Mutating an antibody Fv against RNA polymerase subunit H

The target is archaeal DNA-directed RNA polymerase subunit H.

Target sequence: MPDKKAPEHELIPEHSIISKKEGEEILSTYKVSRLQIPKIKAKDAALDGMGAKAGDIVKVTRADGSVNYRLVV

Starting Fv, numbered sequentially along each chain: VH: QVQLQQPGAELVKPGASVKLSCKASGYTSTNYLIHWVKQRPGRGLEWIGRINFEKGIAAYNEKFKSKATLTVDKPSSTAYMALSSLTSADSAVYYCARHENGFPFLFEYWGQGTTLTVSS VL: QAVVTQESALTTSPGETVTLTCRSSTGAITDSHDVNWVQEKPDHLFTGLIGGTAFRVPGVPARFSGSLIGDKAALTITGGQTEDEAIYFCALEIDDRWVFGGGTKLTVL

Here is the predicted structure of the unmutated complex.
Amino acid sequence: MPDKKAPEHELIPEHSIISKKEGEEILSTYKVSRLQIPKIKAKDAALDGMGAKAGDIVKVTRADGSVNYRLVV
Amino acid sequence: QVQLQQPGAELVKPGASVKLSCKASGYTSTNYLIHWVKQRPGRGLEWIGRINFEKGIAAYNEKFKSKATLTVDKPSSTAYMALSSLTSADSAVYYCARHENGFPFLFEYWGQGTTLTVSS
Amino acid sequence: QAVVTQESALTTSPGETVTLTCRSSTGAITDSHDVNWVQEKPDHLFTGLIGGTAFRVPGVPARFSGSLIGDKAALTITGGQTEDEAIYFCALEIDDRWVFGGGTKLTVL
Repeated sequence: MPDKKAPEHELIPEHSIISKKEGEEILSTYKVSRLQIPKIKAKDAALDGMGAKAGDIVKVTRADGSVNYRLVV
Repeated sequence: QVQLQQPGAELVKPGASVKLSCKASGYTSTNYLIHWVKQRPGRGLEWIGRINFEKGIAAYNEKFKSKATLTVDKPSSTAYMALSSLTSADSAVYYCARHENGFPFLFEYWGQGTTLTVSS
Repeated sequence: QAVVTQESALTTSPGETVTLTCRSSTGAITDSHDVNWVQEKPDHLFTGLIGGTAFRVPGVPARFSGSLIGDKAALTITGGQTEDEAIYFCALEIDDRWVFGGGTKLTVL
């Protein structure tokens, strides 16, 4: 019985493209370059319809409020 | 100075419940998560789940959803993990680990672990 | 069920370079993954070394570096020291849960 709460819309983290200013602030806070953060492809389904372009930084927010960042490639 | 304090040992009987504590100190922010990890000899490390300390919202490894309940008490800066319906399979060392929200270092600082012994 | 595999044991000598690897049963580990490395020393002393696959935790010696090699994640210790004798675990997120490898015991002789 597939009674497991399948990977449905509510299990997909929220993705948002952050501003250039916010992106520079997080890179400074972590003391890392853009090339050192984990990547997400511009064509990724999670970014569909958002107009994400290579070089953008995407903020990923989960239901528990945990946050991580990805570089669009 | 110790930043995550856990009791060293707990001894409980099968069928009982236990509440393990993880007291945070020396932190300037409450925007962090506490991860819980189980270690059994020969079985490595298992991630149990995490709790957002600021929001009190937890996320669980599905394997542990019916076994573990994560909570926080902000006034005492303490995170808790309650384990229910204990069996010998629950005998293990349980760690808490601190994760500053947004940082890529999910397991930066660890408590010293609580050794839980479930013995009839 | 996803399994993360590491070498069970490796031996090195002071001054030598050693590379520990981390493999996922679900496929290649890529730059879209977030790999963490932790060190366990005697008496359950755990500390984080690497997050975000390649980000060294502040205060961790520069001889520790994280990378991807082929389909695996790697922890490289360049010029290892006797105090690096420890067990090293990798962890990565698979299907919204963190999965640890079995750990590599590094002996420095």

All structures and binding effects here are model predictions, so experiments might show something different.

Round 1. Heavy-chain R50G+N101G is predicted to be very harmful relative to the starting design, which remains the reference. Heavy-chain R50 in CDR-H2 forms a salt bridge with target D64 and a hydrogen bond to target S66, despite lying near the like-charged target R62. Heavy-chain N101 in CDR-H3 hydrogen-bonds to the target backbone at G65 and V67. Glycine removes both side chains, but the variant cannot be placed reliably, and neither loss can be blamed alone.

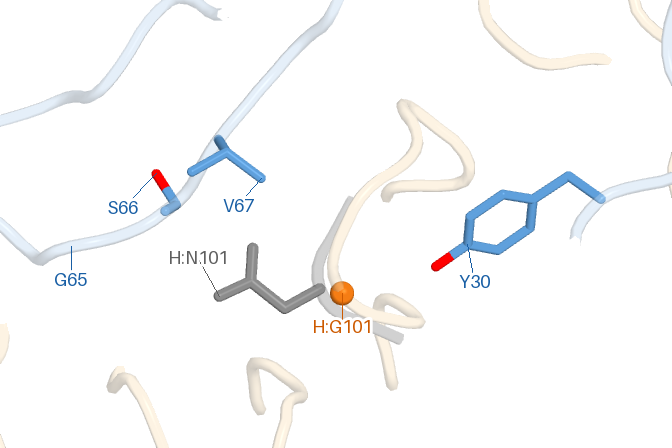
Heavy-chain N101G near target Y30, G65, S66 and V67, with the old side chain gray, the new residue orange and the target blue. Throughout, dashed lines are the polar contacts of just the one model drawn; the discussion ignores those that don't recur across predictions.

Round 2. Heavy-chain L33N is predicted to be harmful. The CDR-H1 leucine rests against target S66, whereas asparagine only grazes it. New packing by heavy-chain R50 on target S66 and light-chain D96 on target R62 apparently does not compensate.

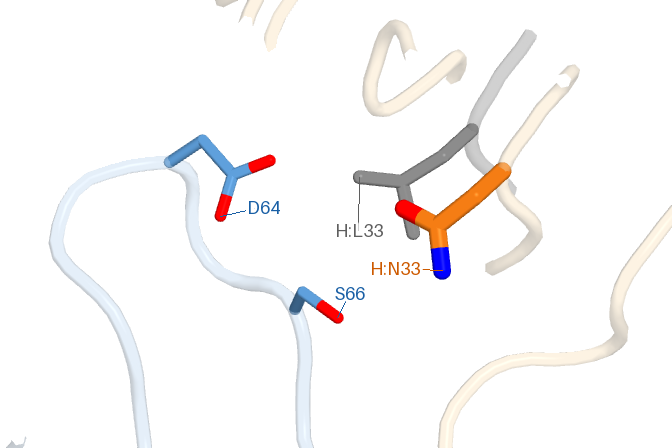
Heavy-chain L33N beside target D64 and S66.

Round 3. For heavy-chain R50T+K55R, the predicted effect is very harmful. Threonine cannot replace the salt bridge to target D64, and the second mutation alters a CDR-H2 lysine that lies against target G65. With no dependable model of the complex, the new contacts are unknown.

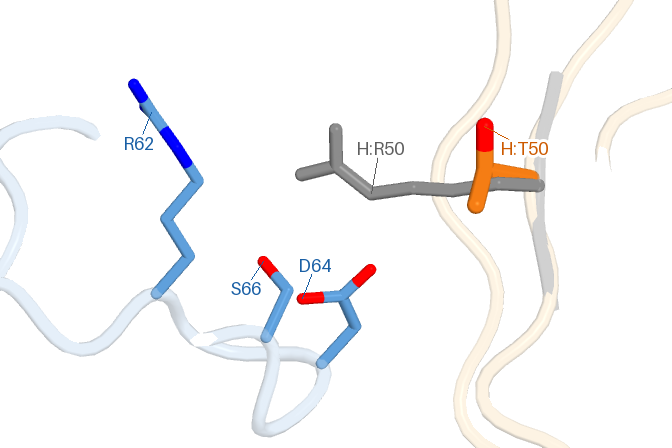
Heavy-chain R50T, laid onto the earlier design's pose, with target R62, D64 and S66.

Round 4. Heavy-chain R50D is predicted to be harmful. The bonds to target D64 and S66 disappear, and a negative charge now sits near D64, probably repelling it. Heavy-chain A59 gains contact with target D64, while heavy-chain K55 leaves target G65.

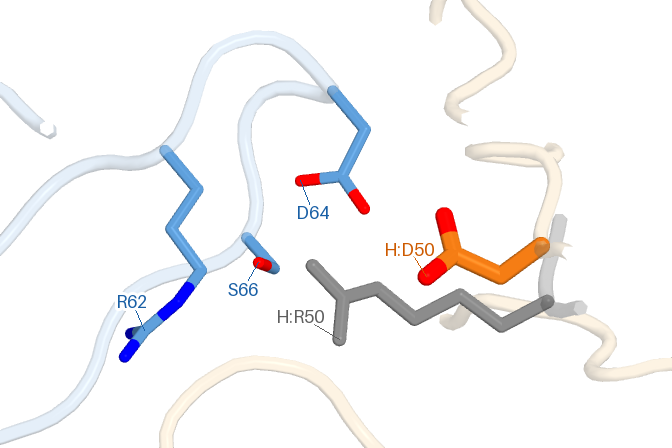
Heavy-chain R50D among target R62, D64 and S66.

Round 5. On its own, heavy-chain R50T is predicted to be very harmful. Threonine hardly reaches target D64 and makes neither of arginine's bonds, suggesting that these outweigh any repulsion from target R62. The contacts do not explain why threonine fares worse than aspartate.

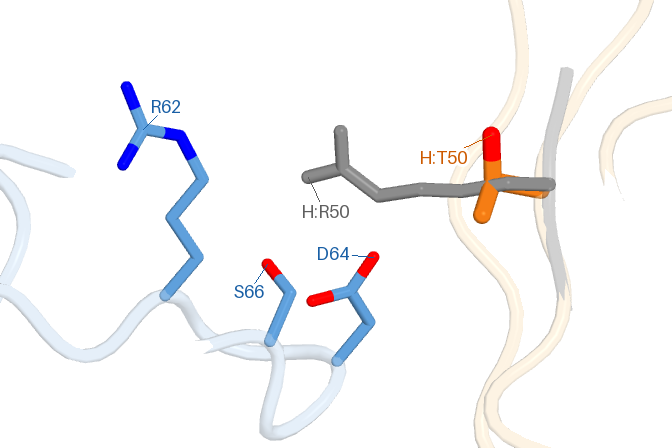
Heavy-chain R50T facing target R62, D64 and S66.

Round 6. Heavy-chain P104F is predicted to be harmless, but brings no gain and is not adopted. The CDR-H3 proline lies against target Y30, and phenylalanine meets target I37 and P38 instead. This looks like an even trade of nonpolar contacts.

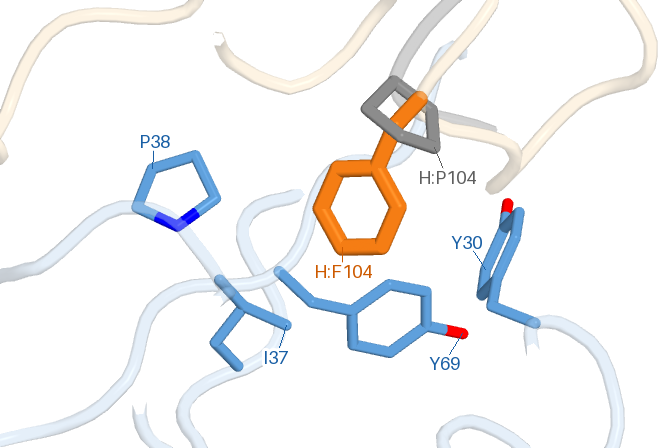
Heavy-chain P104F with target Y30, I37, P38 and Y69.

Round 7. The prediction for heavy-chain R50T+F103Y is very harmful. In the reference, heavy-chain F103 touches target T29 and Y30, and its backbone hydrogen-bonds to Y30. The variant has no reliable placement. Since heavy-chain R50T is very harmful alone, this round says little about the tyrosine.

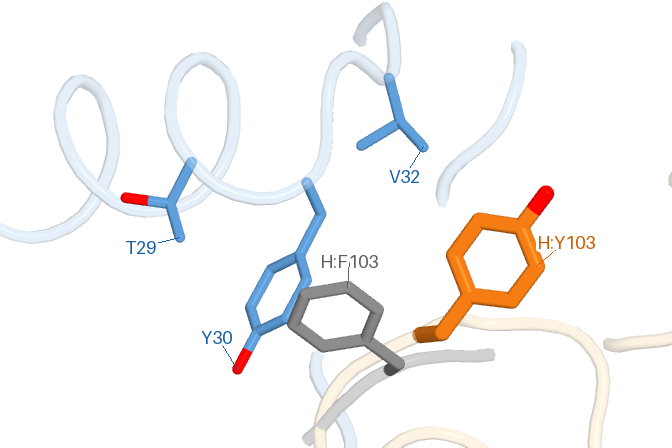
Heavy-chain F103Y near target T29, Y30 and V32.

Round 8. Heavy-chain H99N is predicted to be neutral, and the reference stands. Neither residue at this CDR-H3 position keeps contact with the target, which fits the lack of effect.

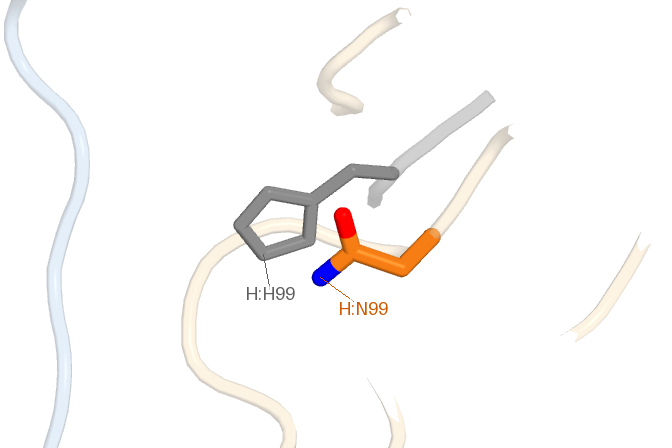
Heavy-chain H99N, with no target residue close enough to draw.

Round 9. Heavy-chain F105V is predicted to be helpful and enters the reference. Neither side chain consistently touches the target, so the contacts do not explain the gain. A smaller, branched residue might change how CDR-H3 settles, though that is conjecture.

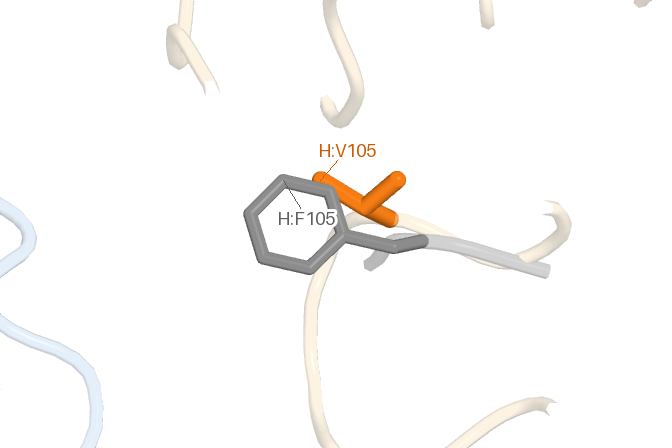
Heavy-chain F105V, with no target residue within drawing range.

Round 10. Heavy-chain E100P is predicted to be harmless, without improving on the reference. The CDR-H3 glutamate only brushes target Y30 and proline makes no lasting contact, so there seems little to lose. Glutamate stays.

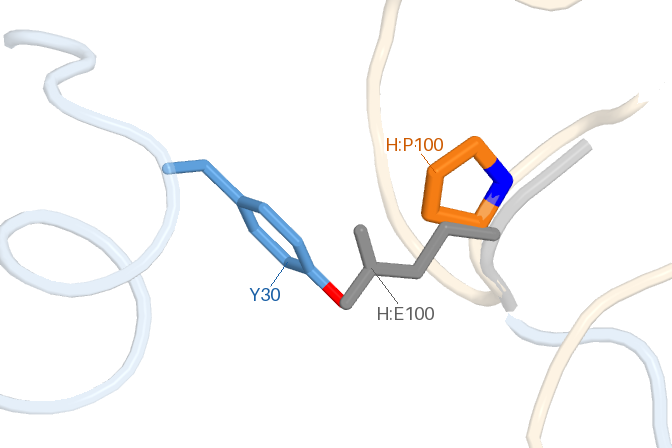
Heavy-chain E100P near target Y30.

Round 11. The predicted effect of light-chain F55Y is neutral, and it is not kept. Both rings at this CDR-L2 position sit against target V32 and Q36. Tyrosine adds a hydrogen bond to the backbone of target Y30, which may only repay the cost of taking its hydroxyl out of water.

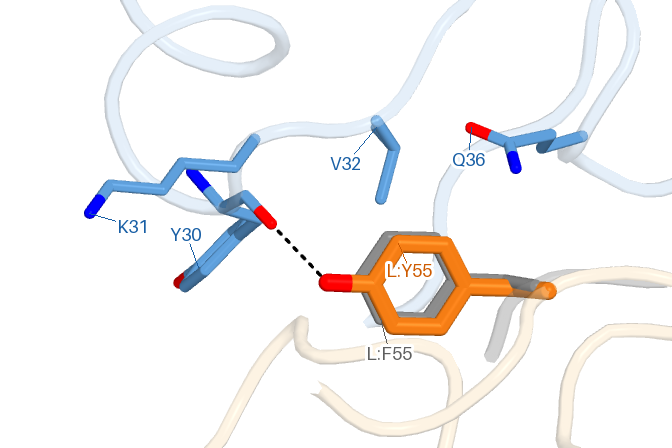
Light-chain F55Y beside target Y30, K31, V32 and Q36.

Round 12. Heavy-chain F53H + light-chain D34N is predicted to be helpful, and both mutations join the reference. Heavy-chain position 53 in CDR-H2 has no stable target contact before or after, while light-chain position 34 in CDR-L1 stays against target P38. A neutral amide may suit that nonpolar ring better than a charge does, but the contacts are unchanged and neither mutation can be credited separately.

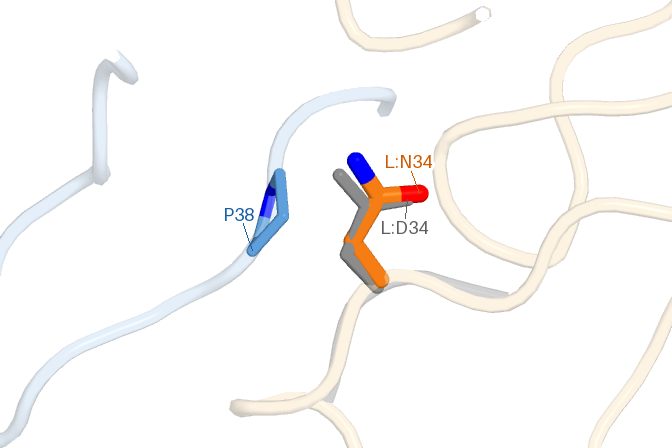
Light-chain D34N next to target P38.

Round 13. Heavy-chain P104F, made on the updated reference, is predicted to be helpful and is carried forward. Here proline only skims target V32, whereas phenylalanine covers target V32, Q36, I37 and P38. Heavy-chain F103 also gains contact with target V32, and light-chain S32 gains a hydrogen bond to the backbone of target K39. The same mutation is neutral in round 6, so the intervening changes may position the loop to fit a large ring onto this mostly nonpolar patch.

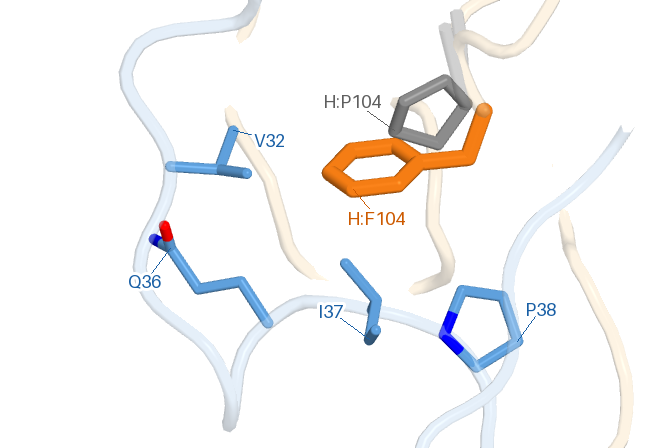
Heavy-chain P104F with target V32, Q36, I37 and P38.

Round 14. Together, heavy-chain F103L + light-chain S32R are predicted to be very harmful. Leucine keeps target Y30 but loses target V32. Arginine retains the bond from its own backbone to target R70 but loses serine's bond to the backbone of target K39. Heavy-chain F104 and light-chain F55 also leave target Q36, and light-chain N34 leaves target P38. The whole patch seems to loosen, though either mutation could be responsible.

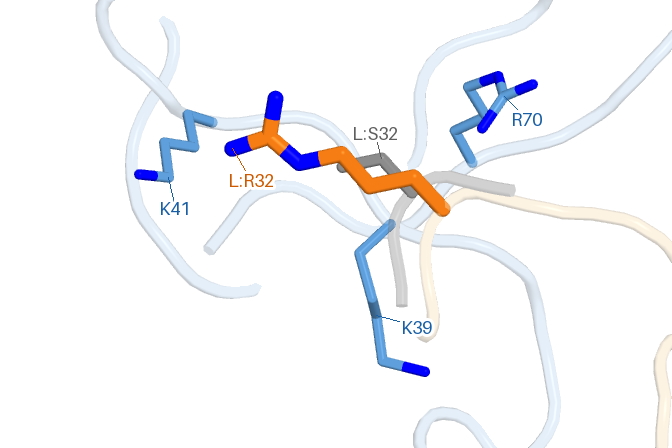
Light-chain S32R near target K39, K41 and R70.

Round 15. Light-chain S32N is predicted to be harmless, leaving the reference as it is. Asparagine preserves the hydrogen bonds to the target K39 backbone and to target R70, which suggests that either small polar residue serves at this CDR-L1 position.

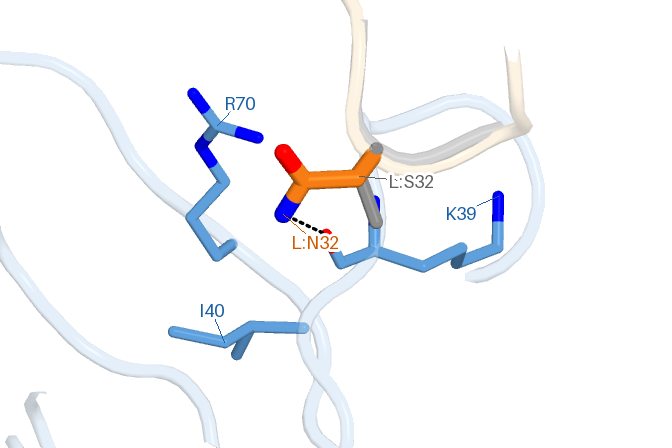
Light-chain S32N beside target K39, I40 and R70.

Round 16. Heavy-chain N52V comes out neutral in the prediction and is not adopted. The CDR-H2 asparagine's hydrogen bond to the backbone of target D64 gives way to valine packing against target D64 and S66, while heavy-chain L33 loses its contact with that serine. The gains and losses appear to balance.

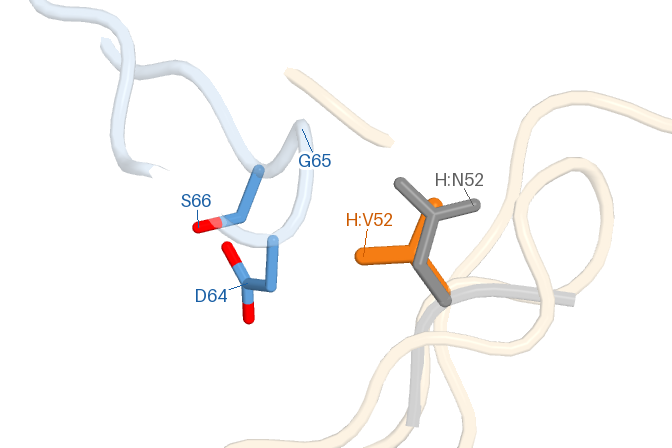
Heavy-chain N52V with target D64, G65 and S66.

Round 17. Heavy-chain A59D+G102S is predicted to be harmful. Heavy-chain position 59 remains at the edge of target D64, now with a like charge. Heavy-chain G102 makes a backbone-to-backbone hydrogen bond with target V67, but serine merely grazes target Y30. Heavy-chain N101 loses its bonds to target Y30 and G65, and heavy-chain R50 its bond to target S66. Added packing, by heavy-chain N52 on target D64 and heavy-chain F103 on target I37 and N68, seems insufficient. Serine may disturb a loop shape that needs glycine, but the two mutations are not tested apart.

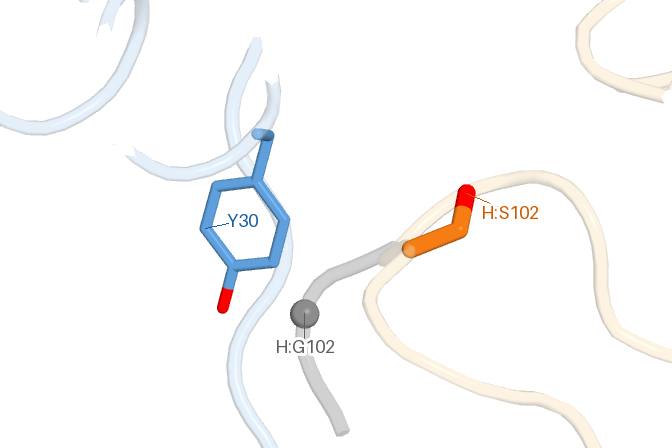
Heavy-chain G102S near target Y30, with the old binder laid onto the new pose.

The best design is the reference from round 13, carrying heavy-chain F53H+P104F+F105V and light-chain D34N. It is predicted to bind far better than the start, and its interface is modelled with confidence.

Final Fv: VH: QVQLQQPGAELVKPGASVKLSCKASGYTSTNYLIHWVKQRPGRGLEWIGRINHEKGIAAYNEKFKSKATLTVDKPSSTAYMALSSLTSADSAVYYCARHENGFFVLFEYWGQGTTLTVSS VL: QAVVTQESALTTSPGETVTLTCRSSTGAITDSHNVNWVQEKPDHLFTGLIGGTAFRVPGVPARFSGSLIGDKAALTITGGQTEDEAIYFCALEIDDRWVFGGGTKLTVL

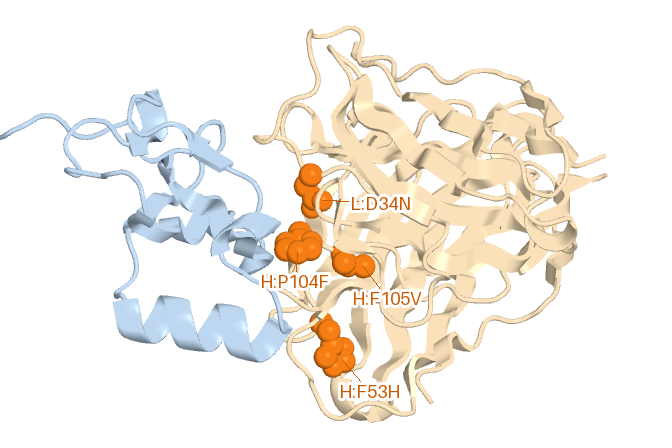
The whole final complex, with the target pale blue, the binder pale orange and side chains that differ from the start as orange spheres.

Along target R62 to V67, the predictions favor charge pairing and hydrogen bonds. The clearest requirement is arginine at heavy-chain position 50, reaching target D64 and S66, and leucine is preferred over asparagine at heavy-chain position 33. Heavy-chain N101 and G102 bond to the target backbone and look worth keeping, though each is changed only alongside another mutation. Acidic light-chain E93 and D96, never varied, pair with target R62.

On the patch formed by target Y30, V32, Q36, I37 and P38, the favored design places aromatic rings from heavy-chain positions 103 and 104 and light-chain position 55. Heavy-chain F104 helps once heavy-chain H53 and V105 and light-chain N34 are present, so these are best kept together. A small hydrogen-bond donor, serine or asparagine, suits light-chain position 32 beside the target K39 backbone. The predictions argue against shortening heavy-chain R50 or reversing its charge, and against changes that thin the aromatic packing or break the bonds between CDR-H3 and the target backbone.